Refining a nanobody against a RelE/ParE family toxin

The target is a type II toxin-antitoxin system RelE/ParE family toxin from an unclassified Sphingomonas.

Target sequence, possibly one domain of the protein: MRKLRLSAVASADLRDIRQHSKTIFGAKVALDYMNGFRSVFGLLRERPLAGTVEEGLGQEVRKFSYRSHAVYYRFEDDVIDVIRILHHAQNARAQIGARQ

Starting nanobody, numbered sequentially along the chain: QVQLQESGGGLVQAGGSLRLSCAASGHTASINIMGWFRQAPGKEREFVGAISLMFGDTSYADSVKDRFTISRDNAKNTVYLEMNNLKPEDTAVYYCAASEPYFDDYGNPEDYDYWGQGTQVTVSS

Predicted complex (target, then binder):
């Protein structure tokens, strides 16, 4: 079975998203939004190539969009490593430190 | 670094209850999962249950589901394992474990970064 894990930075991203959503929209909406991320993680574990390749973000980085955010990850050796989870308004190149 | 210290183990009669505690100290702000594993003599370490600090959900092994409950006290960086209706087959050394990274399958001990020394639970018939 494939493994999925978040980097320390991606885990912090997700915690910030939860808190922001709770503050703005309340606990019920935040819980629903977070459960959607769990569904995305399940999907990526079953279909690791579902995200689109983002060539400007470094080697083998893929992007999977979910509502207002995108999950940035790599897939290698049956492991999905989530690198960042960024709002669509954020600059992914700056946040991930992209290289050509 | 994170240090984990279990407490609350001991001898209890079958059908009884026991509460284990796991206190986390050190660099605890980035811990995302805390869990419990157990190992009986001559057996492999097995998953008991875990709580995600990221999502607030719990997961349990089928053998303890409906009898064991995990809760946390955020103010004290402490996770509890409430064990009810204990059976002789629950006799084991119970280990607390923690992970900084989040992962979506809590039952694999290789995914946890930090471990306590263990506390003995003995259930007499």
């Amino acid at each position: 079975m494939r493994k999925l894990r978040l980097s320390a930075v991606a885990s912090a991203d997700l915690r910030d998203i939860r808190q922001h959503s709770k503050t703005i929209f309340g606990a019920k909406v935040a819980l629903d939004y977070m459960n959607g991320f769990r569904s995305v993680f399940g999907l990526l574990r079953e279909r690791p190539l579902a995200g689109t390749v983002e060539e400007g973000l470094g080697q083998e980085v893929r992007k999977f969009s979910y509502r207002s955010h995108a999950v940035y990850y790599r897939f290698e050796d049956d492991v999905i490593d989530v690198i960042r989870i960024l709002h669509h308004a954020q600059n992914a190149r700056a946040q991930i430190g992209a290289r050509q | 670094q994170v240090q984990l210290q279990e407490s609350g183990g001991g001898l209890v009669q079958a059908g009884g209850s026991l509460r284990l505690s796991c206190a986390a100290s050190g660099h605890t702000a980035s811990i995302n999962i805390m869990g419990w594993f157990r190992q009986a003599p001559g057996k492999e370490r097995e998953f008991v249950g875990a709580i995600s600090l990221m999502f607030g959900d719990t997961s349990y092994a089928d053998s303890v589901k409906d009898r064991f409950t995990i809760s946390r006290d955020n103010a004290k960086n402490t996770v509890y394992l409430e064990m009810n209706n204990l059976k002789p087959e629950d006799t084991a050394v119970y280990y607390c474990a923690a992970s900084e990274p989040y992962f979506d399958d809590y039952g694999n001990p290789e995914d946890y970064d930090y471990w306590g020394q263990g506390t003995q639970v003995t259930v007499s018939s």

All structures and outcomes here are computed, not measured, and binding changes reflect how a structure prediction model rates each variant's interface.

What happens when the nanobody takes F55L+D105G?

Prediction: It ranks worse, and the starting design remains the baseline. F55 in CDR2 originally rests on target L14, M34 and R38, while D105 in CDR3 has no lasting contact. The variant cannot be placed reliably, so contacts do not reveal which change is responsible.

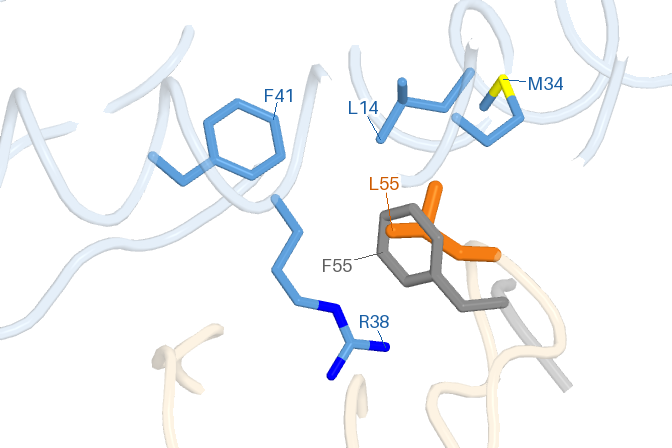
F55L beside target L14, M34, R38 and F41, with the old side chain gray, the new one orange and target residues blue. Only one of the repeated predictions is pictured each time, with dashes for its possible hydrogen bonds; some don't hold up in repeat predictions, and the text doesn't count them.

What if F55L has a different partner, in M54W+F55L?

Prediction: The predicted effect is negative, and neither change stays. The binder's M54 lies against target S11, L14 and R15. Tryptophan may crowd that spot, but the variant's position is uncertain, and F55L could account for the loss.

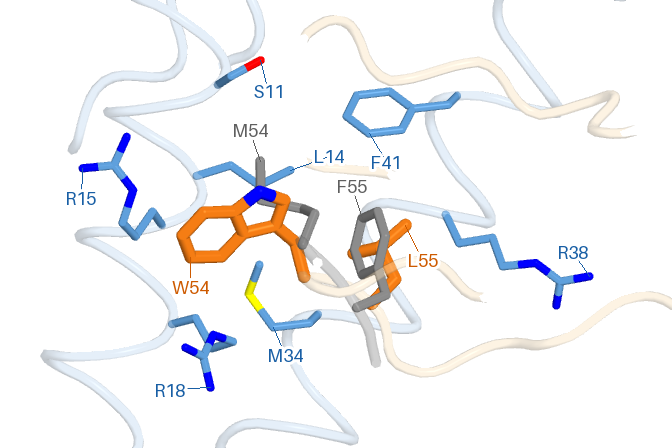
M54W+F55L near target S11, L14, R15, M34 and R38.

How does the design fare with two aspartates replaced, in D57S+D104W?

Prediction: It ranks far better and becomes the baseline. The aspartates' salt bridges, to target R38 and R45 respectively, disappear. However, W104 spreads over target R38, F41, G42 and R45 and forms a backbone hydrogen bond with L4. Burying its broad ring plausibly outweighs the lost charge pairs, though this step cannot separate the changes.

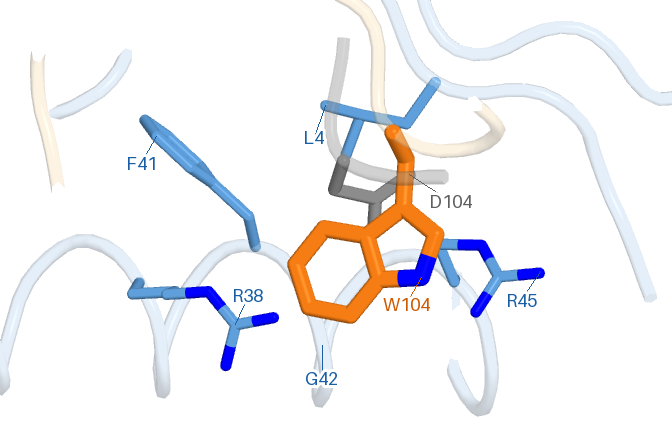
D104W among target L4, R38, F41, G42 and R45.

What would you expect from S30R+M54F?

Prediction: This variant is predicted to bind far worse and is dropped. In CDR1, position 30 loses its backbone hydrogen bond to target R15. F54 keeps methionine's contacts with target L14, R15 and M34 and adds R18. Either the lost bond or the rigid ring could be the cost.

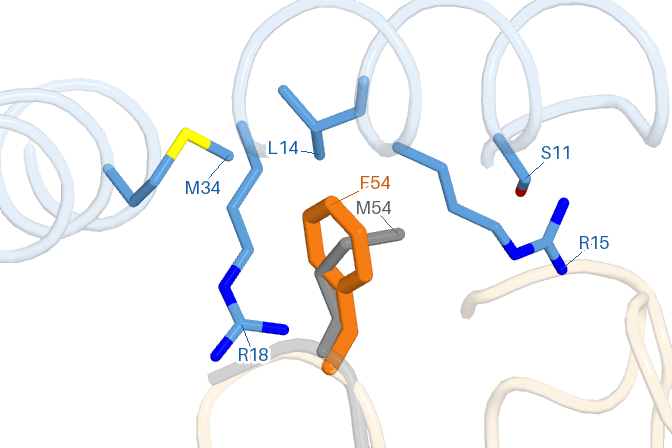
M54F beside target L14, R15, R18 and M34.

What does F55I do alone?

Prediction: It ranks worse, so F55 stays. Isoleucine still meets target L14, M34 and F41 but misses R38, and the binder's M54 loses target M34. Although the binder's Y102 gains target F41, a flat ring at 55 seems to suit this surface better than a shorter, branched chain.

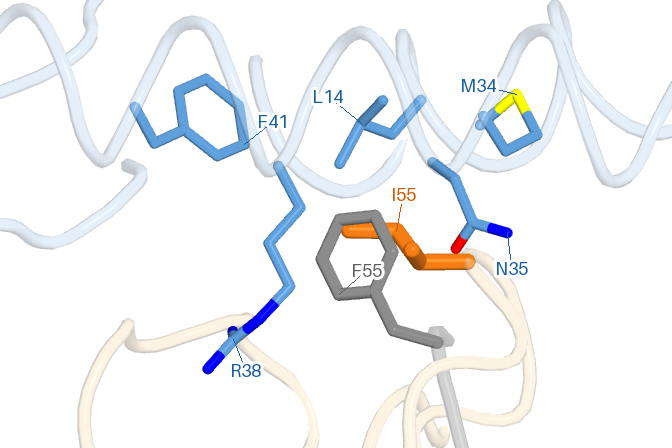
F55I beside target L14, M34, R38 and F41.

Where does L53F+P101R land?

Prediction: The predicted effect is positive, and both changes join the baseline. Position 53 in CDR2 has no consistent contact before or after. In CDR3, proline only grazes target L6 and S11, whereas R101 hydrogen-bonds to the L6 backbone and rests on S7, despite the nearby positive charge of target R5. The binder's Y102 also gains target F41.

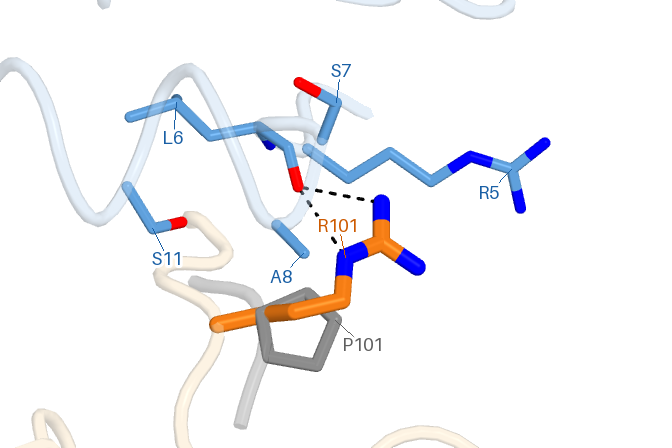
P101R beside target R5, L6, S7 and S11.

And if R101P restores proline while F53 remains?

Prediction: The design ranks worse, so arginine is kept. Its hold on target L6 and S7 goes, as does Y102's contact with target F41, although the binder's D111 gains a salt bridge to target K3. This isolates a contribution from R101.

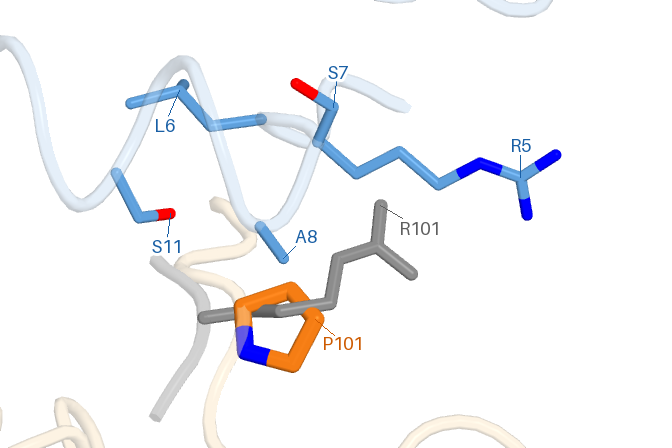
R101P beside target R5, L6, S7 and S11.

What comes of trading two rings for positive charges, in F55R+Y102K?

Prediction: The variant ranks far worse and is set aside. In the baseline, F55 covers target L14, M34 and R38, while Y102 pairs backbones with target L6 and touches F41. No dependable arrangement emerges for the variant, perhaps because charges are costly to bury against these largely nonpolar partners.

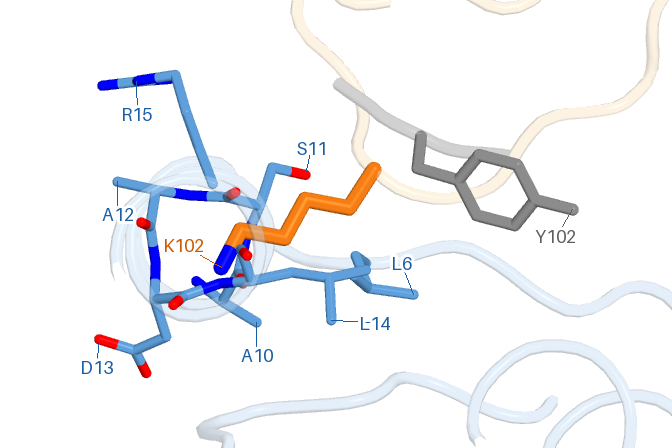
Y102K, with the variant overlaid on the earlier design's pose, near target L6, S11, L14 and R15.

How does R101V compare?

Prediction: It ranks about the same, and R101 stays. Valine settles against target A8 instead of L6 and S7. Elsewhere, F53's backbone hydrogen-bonds to target R18, and D111 forms a salt bridge with target R5. A positive charge at 101 therefore seems optional.

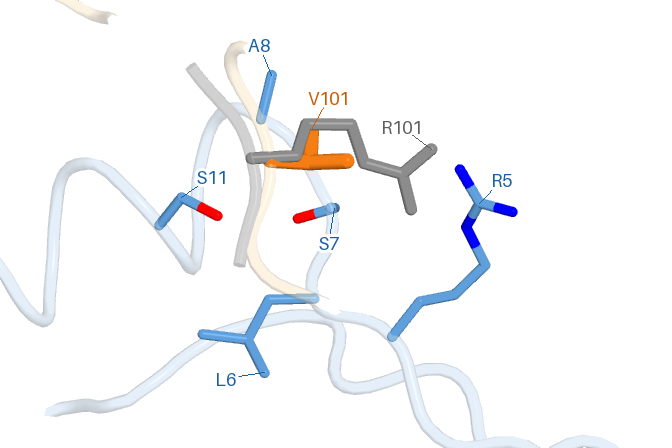
R101V beside target R5, L6, S7 and A8.

What about F55Y+F103L?

Prediction: The predicted effect is strongly negative, leaving the baseline unchanged. Y55 hydrogen-bonds to the backbone of target M34 and reaches N35 but leaves L14. L103 loses phenylalanine's contact with target R5, and its neighbours Y102 and W104 lose their backbone bonds to target L6 and L4. Either change might pull CDR3 off that strand.

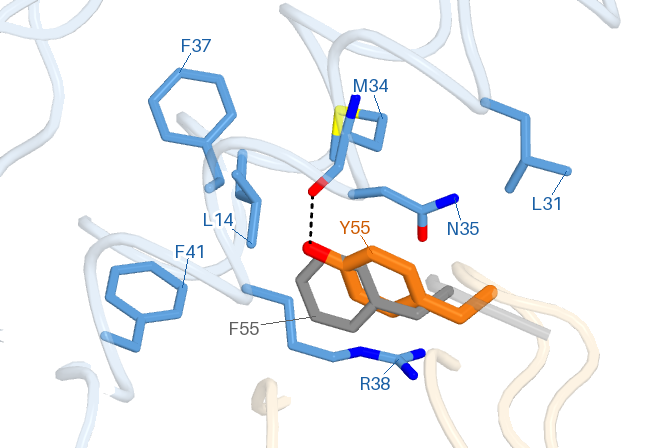
F55Y beside target L14, M34, N35 and R38.

What follows when S57D brings back the original aspartate?

Prediction: The design is predicted to bind better and becomes the baseline. Serine only brushes target R38, whereas D57 lies against it and forms a salt bridge. This suggests that D104W drives the earlier gain in spite of D57S.

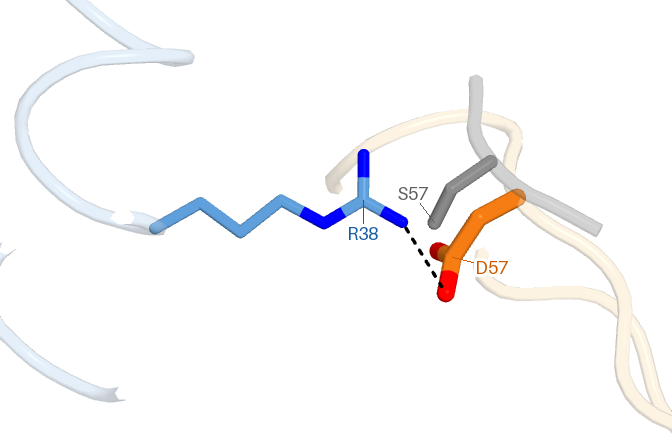
S57D beside target R38.

Which way does N32V+M54L move the design?

Prediction: It ranks better, and both changes carry forward. V32 in CDR1 gives up a hydrogen bond to target R15, but the binder's A29 backbone gains one. L54 keeps target L14, R15 and M34 while releasing S11, and F55 regains target L14. The loops may fit more snugly, though neither change can be credited alone.

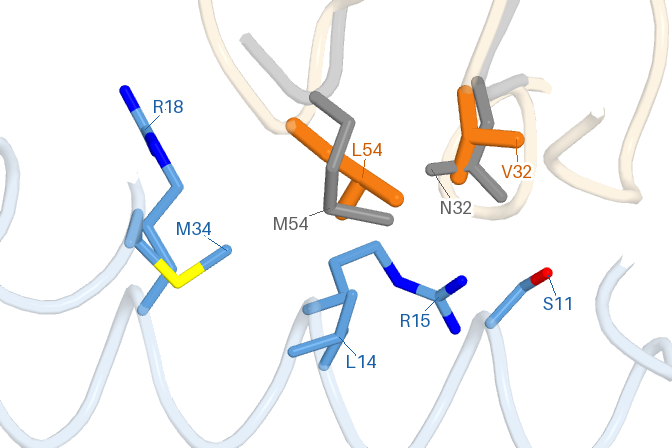
N32V+M54L near target S11, L14, R15 and M34.

How does CDR3 respond to Y102R+F103W?

Prediction: The pair ranks far worse and is discarded. In the baseline, Y102 sits on target L6 and F41, and F103 on target R5. The variant has no trustworthy placement, so misplaced charge and excess bulk are only possible explanations.

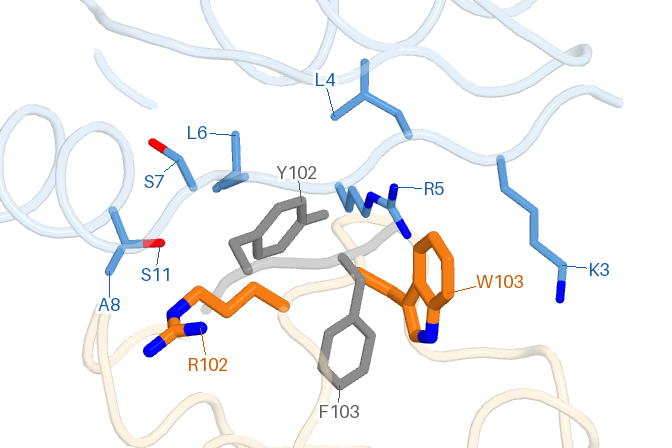
Y102R+F103W along target L4, R5, L6 and S11.

What about the opposite charge, in Y102D+F103Y?

Prediction: It too is predicted to bind far worse and is not kept. Again the complex is too uncertain to show new contacts. Every variant replacing Y102 with a charged residue fares badly, which hints that its ring matters against target L6 and F41, but each carries a second change.

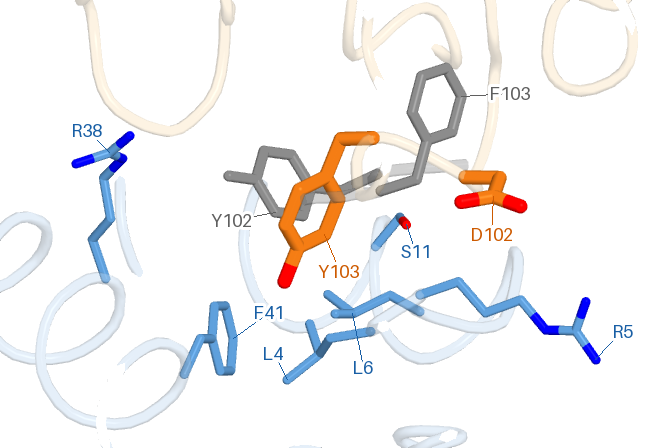
Y102D+F103Y, overlaid on the earlier design's pose, near target R5, L6, R38 and F41.

What happens when R101P+W104D restores two starting residues?

Prediction: The predicted effect is strongly negative, so the baseline holds. P101 only skims target S7 and A8, where arginine rests. D104 keeps the backbone bond to target L4 and recovers the R45 salt bridge, but leaves R38, F41 and G42. Since R101P alone costs less on an earlier baseline, losing tryptophan probably adds substantially to the drop.

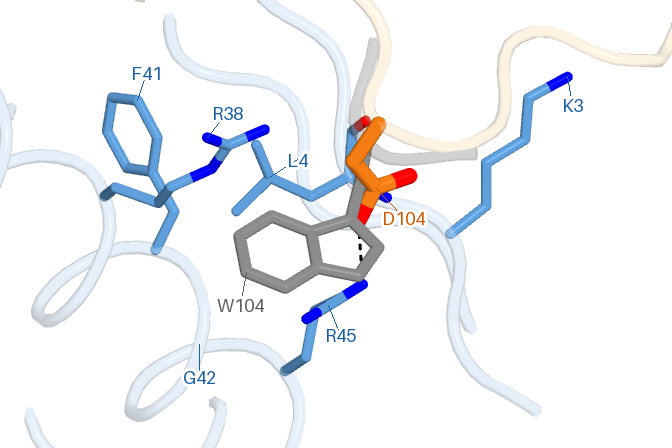
W104D among target L4, R38, F41, G42 and R45.

What does A29E do in CDR1?

Prediction: The predicted effect is roughly neutral, and A29 stays. Both residues hydrogen-bond to target R15 through the backbone, which may explain why the side chain matters little. F55 loses target L14 without an evident cost.

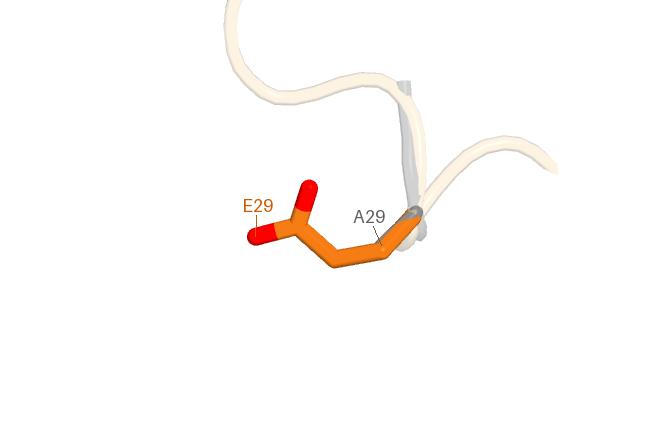
A29E, with no target residue close enough to draw.

Where does R101I rank?

Prediction: It ranks worse, so arginine remains. R101 now rests on target S7 and A8, while isoleucine meets only A8. Valine does likewise without penalty on an earlier baseline, so this contact does not explain the difference.

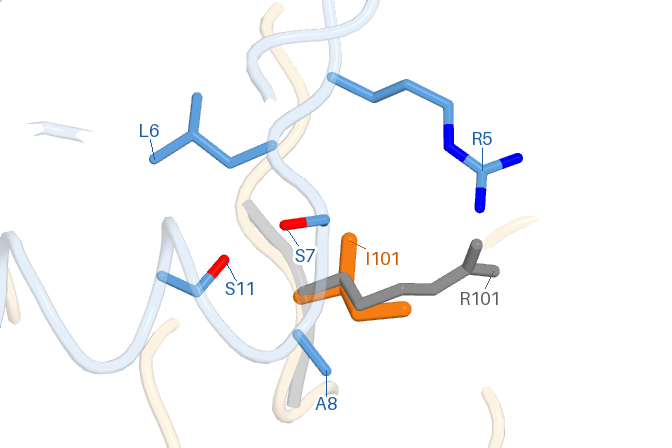
R101I beside target R5, S7 and A8.

What results from L54I+E100D?

Prediction: Predicted binding is about unchanged, and the baseline stands. I54 keeps target L14 and R15, trading M34 for a backbone hydrogen bond to R18. Either acid at 100 scarcely reaches target A8 and S11. New contacts from F55 to target F37 and from D111 to target K3 bring no net gain.

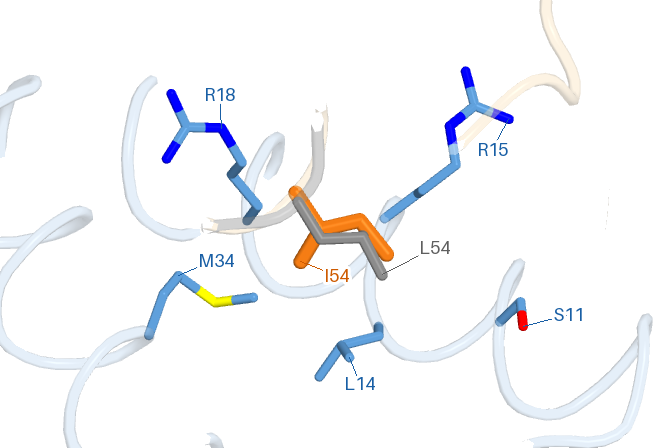
L54I beside target L14, R15, R18 and M34.

The best design overall carries N32V+L53F+M54L+P101R+D104W. It ranks far better than the start, and its interface is modelled with confidence.

Final sequence: QVQLQESGGGLVQAGGSLRLSCAASGHTASIVIMGWFRQAPGKEREFVGAISFLFGDTSYADSVKDRFTISRDNAKNTVYLEMNNLKPEDTAVYYCAASERYFWDYGNPEDYDYWGQGTQVTVSS

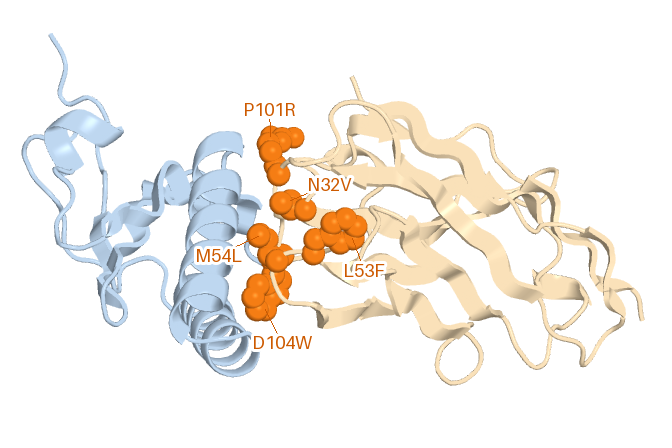
The whole final complex, with the target pale blue, the binder pale orange and side chains that differ from the start as orange spheres.

So what does this target want from a binder? The predictions favor a CDR3 that pairs its backbone with the target strand at L4 and L6 and presents aromatic side chains: Y102 on target L6 and F41, F103 on target R5, and W104 across target L4, R38, F41, G42 and R45. At binder position 101, arginine ranks above proline and isoleucine, with valine comparable to arginine.

In CDR2, they favor an aliphatic leucine or isoleucine at 54 against target L14 and R15, phenylalanine at 55 against target L14, M34, R38 and F41, and aspartate at 57 paired with target R38. CDR1 contributes a backbone bond from position 29 to target R15.

The predictions argue against replacing F55 and, on the evidence of paired changes only, against rings at 54, charges at 102 and substitutions at 103. Nor does every target arginine call for an acid: aspartate is favored at 57, but a broad ring appears to serve better at 104.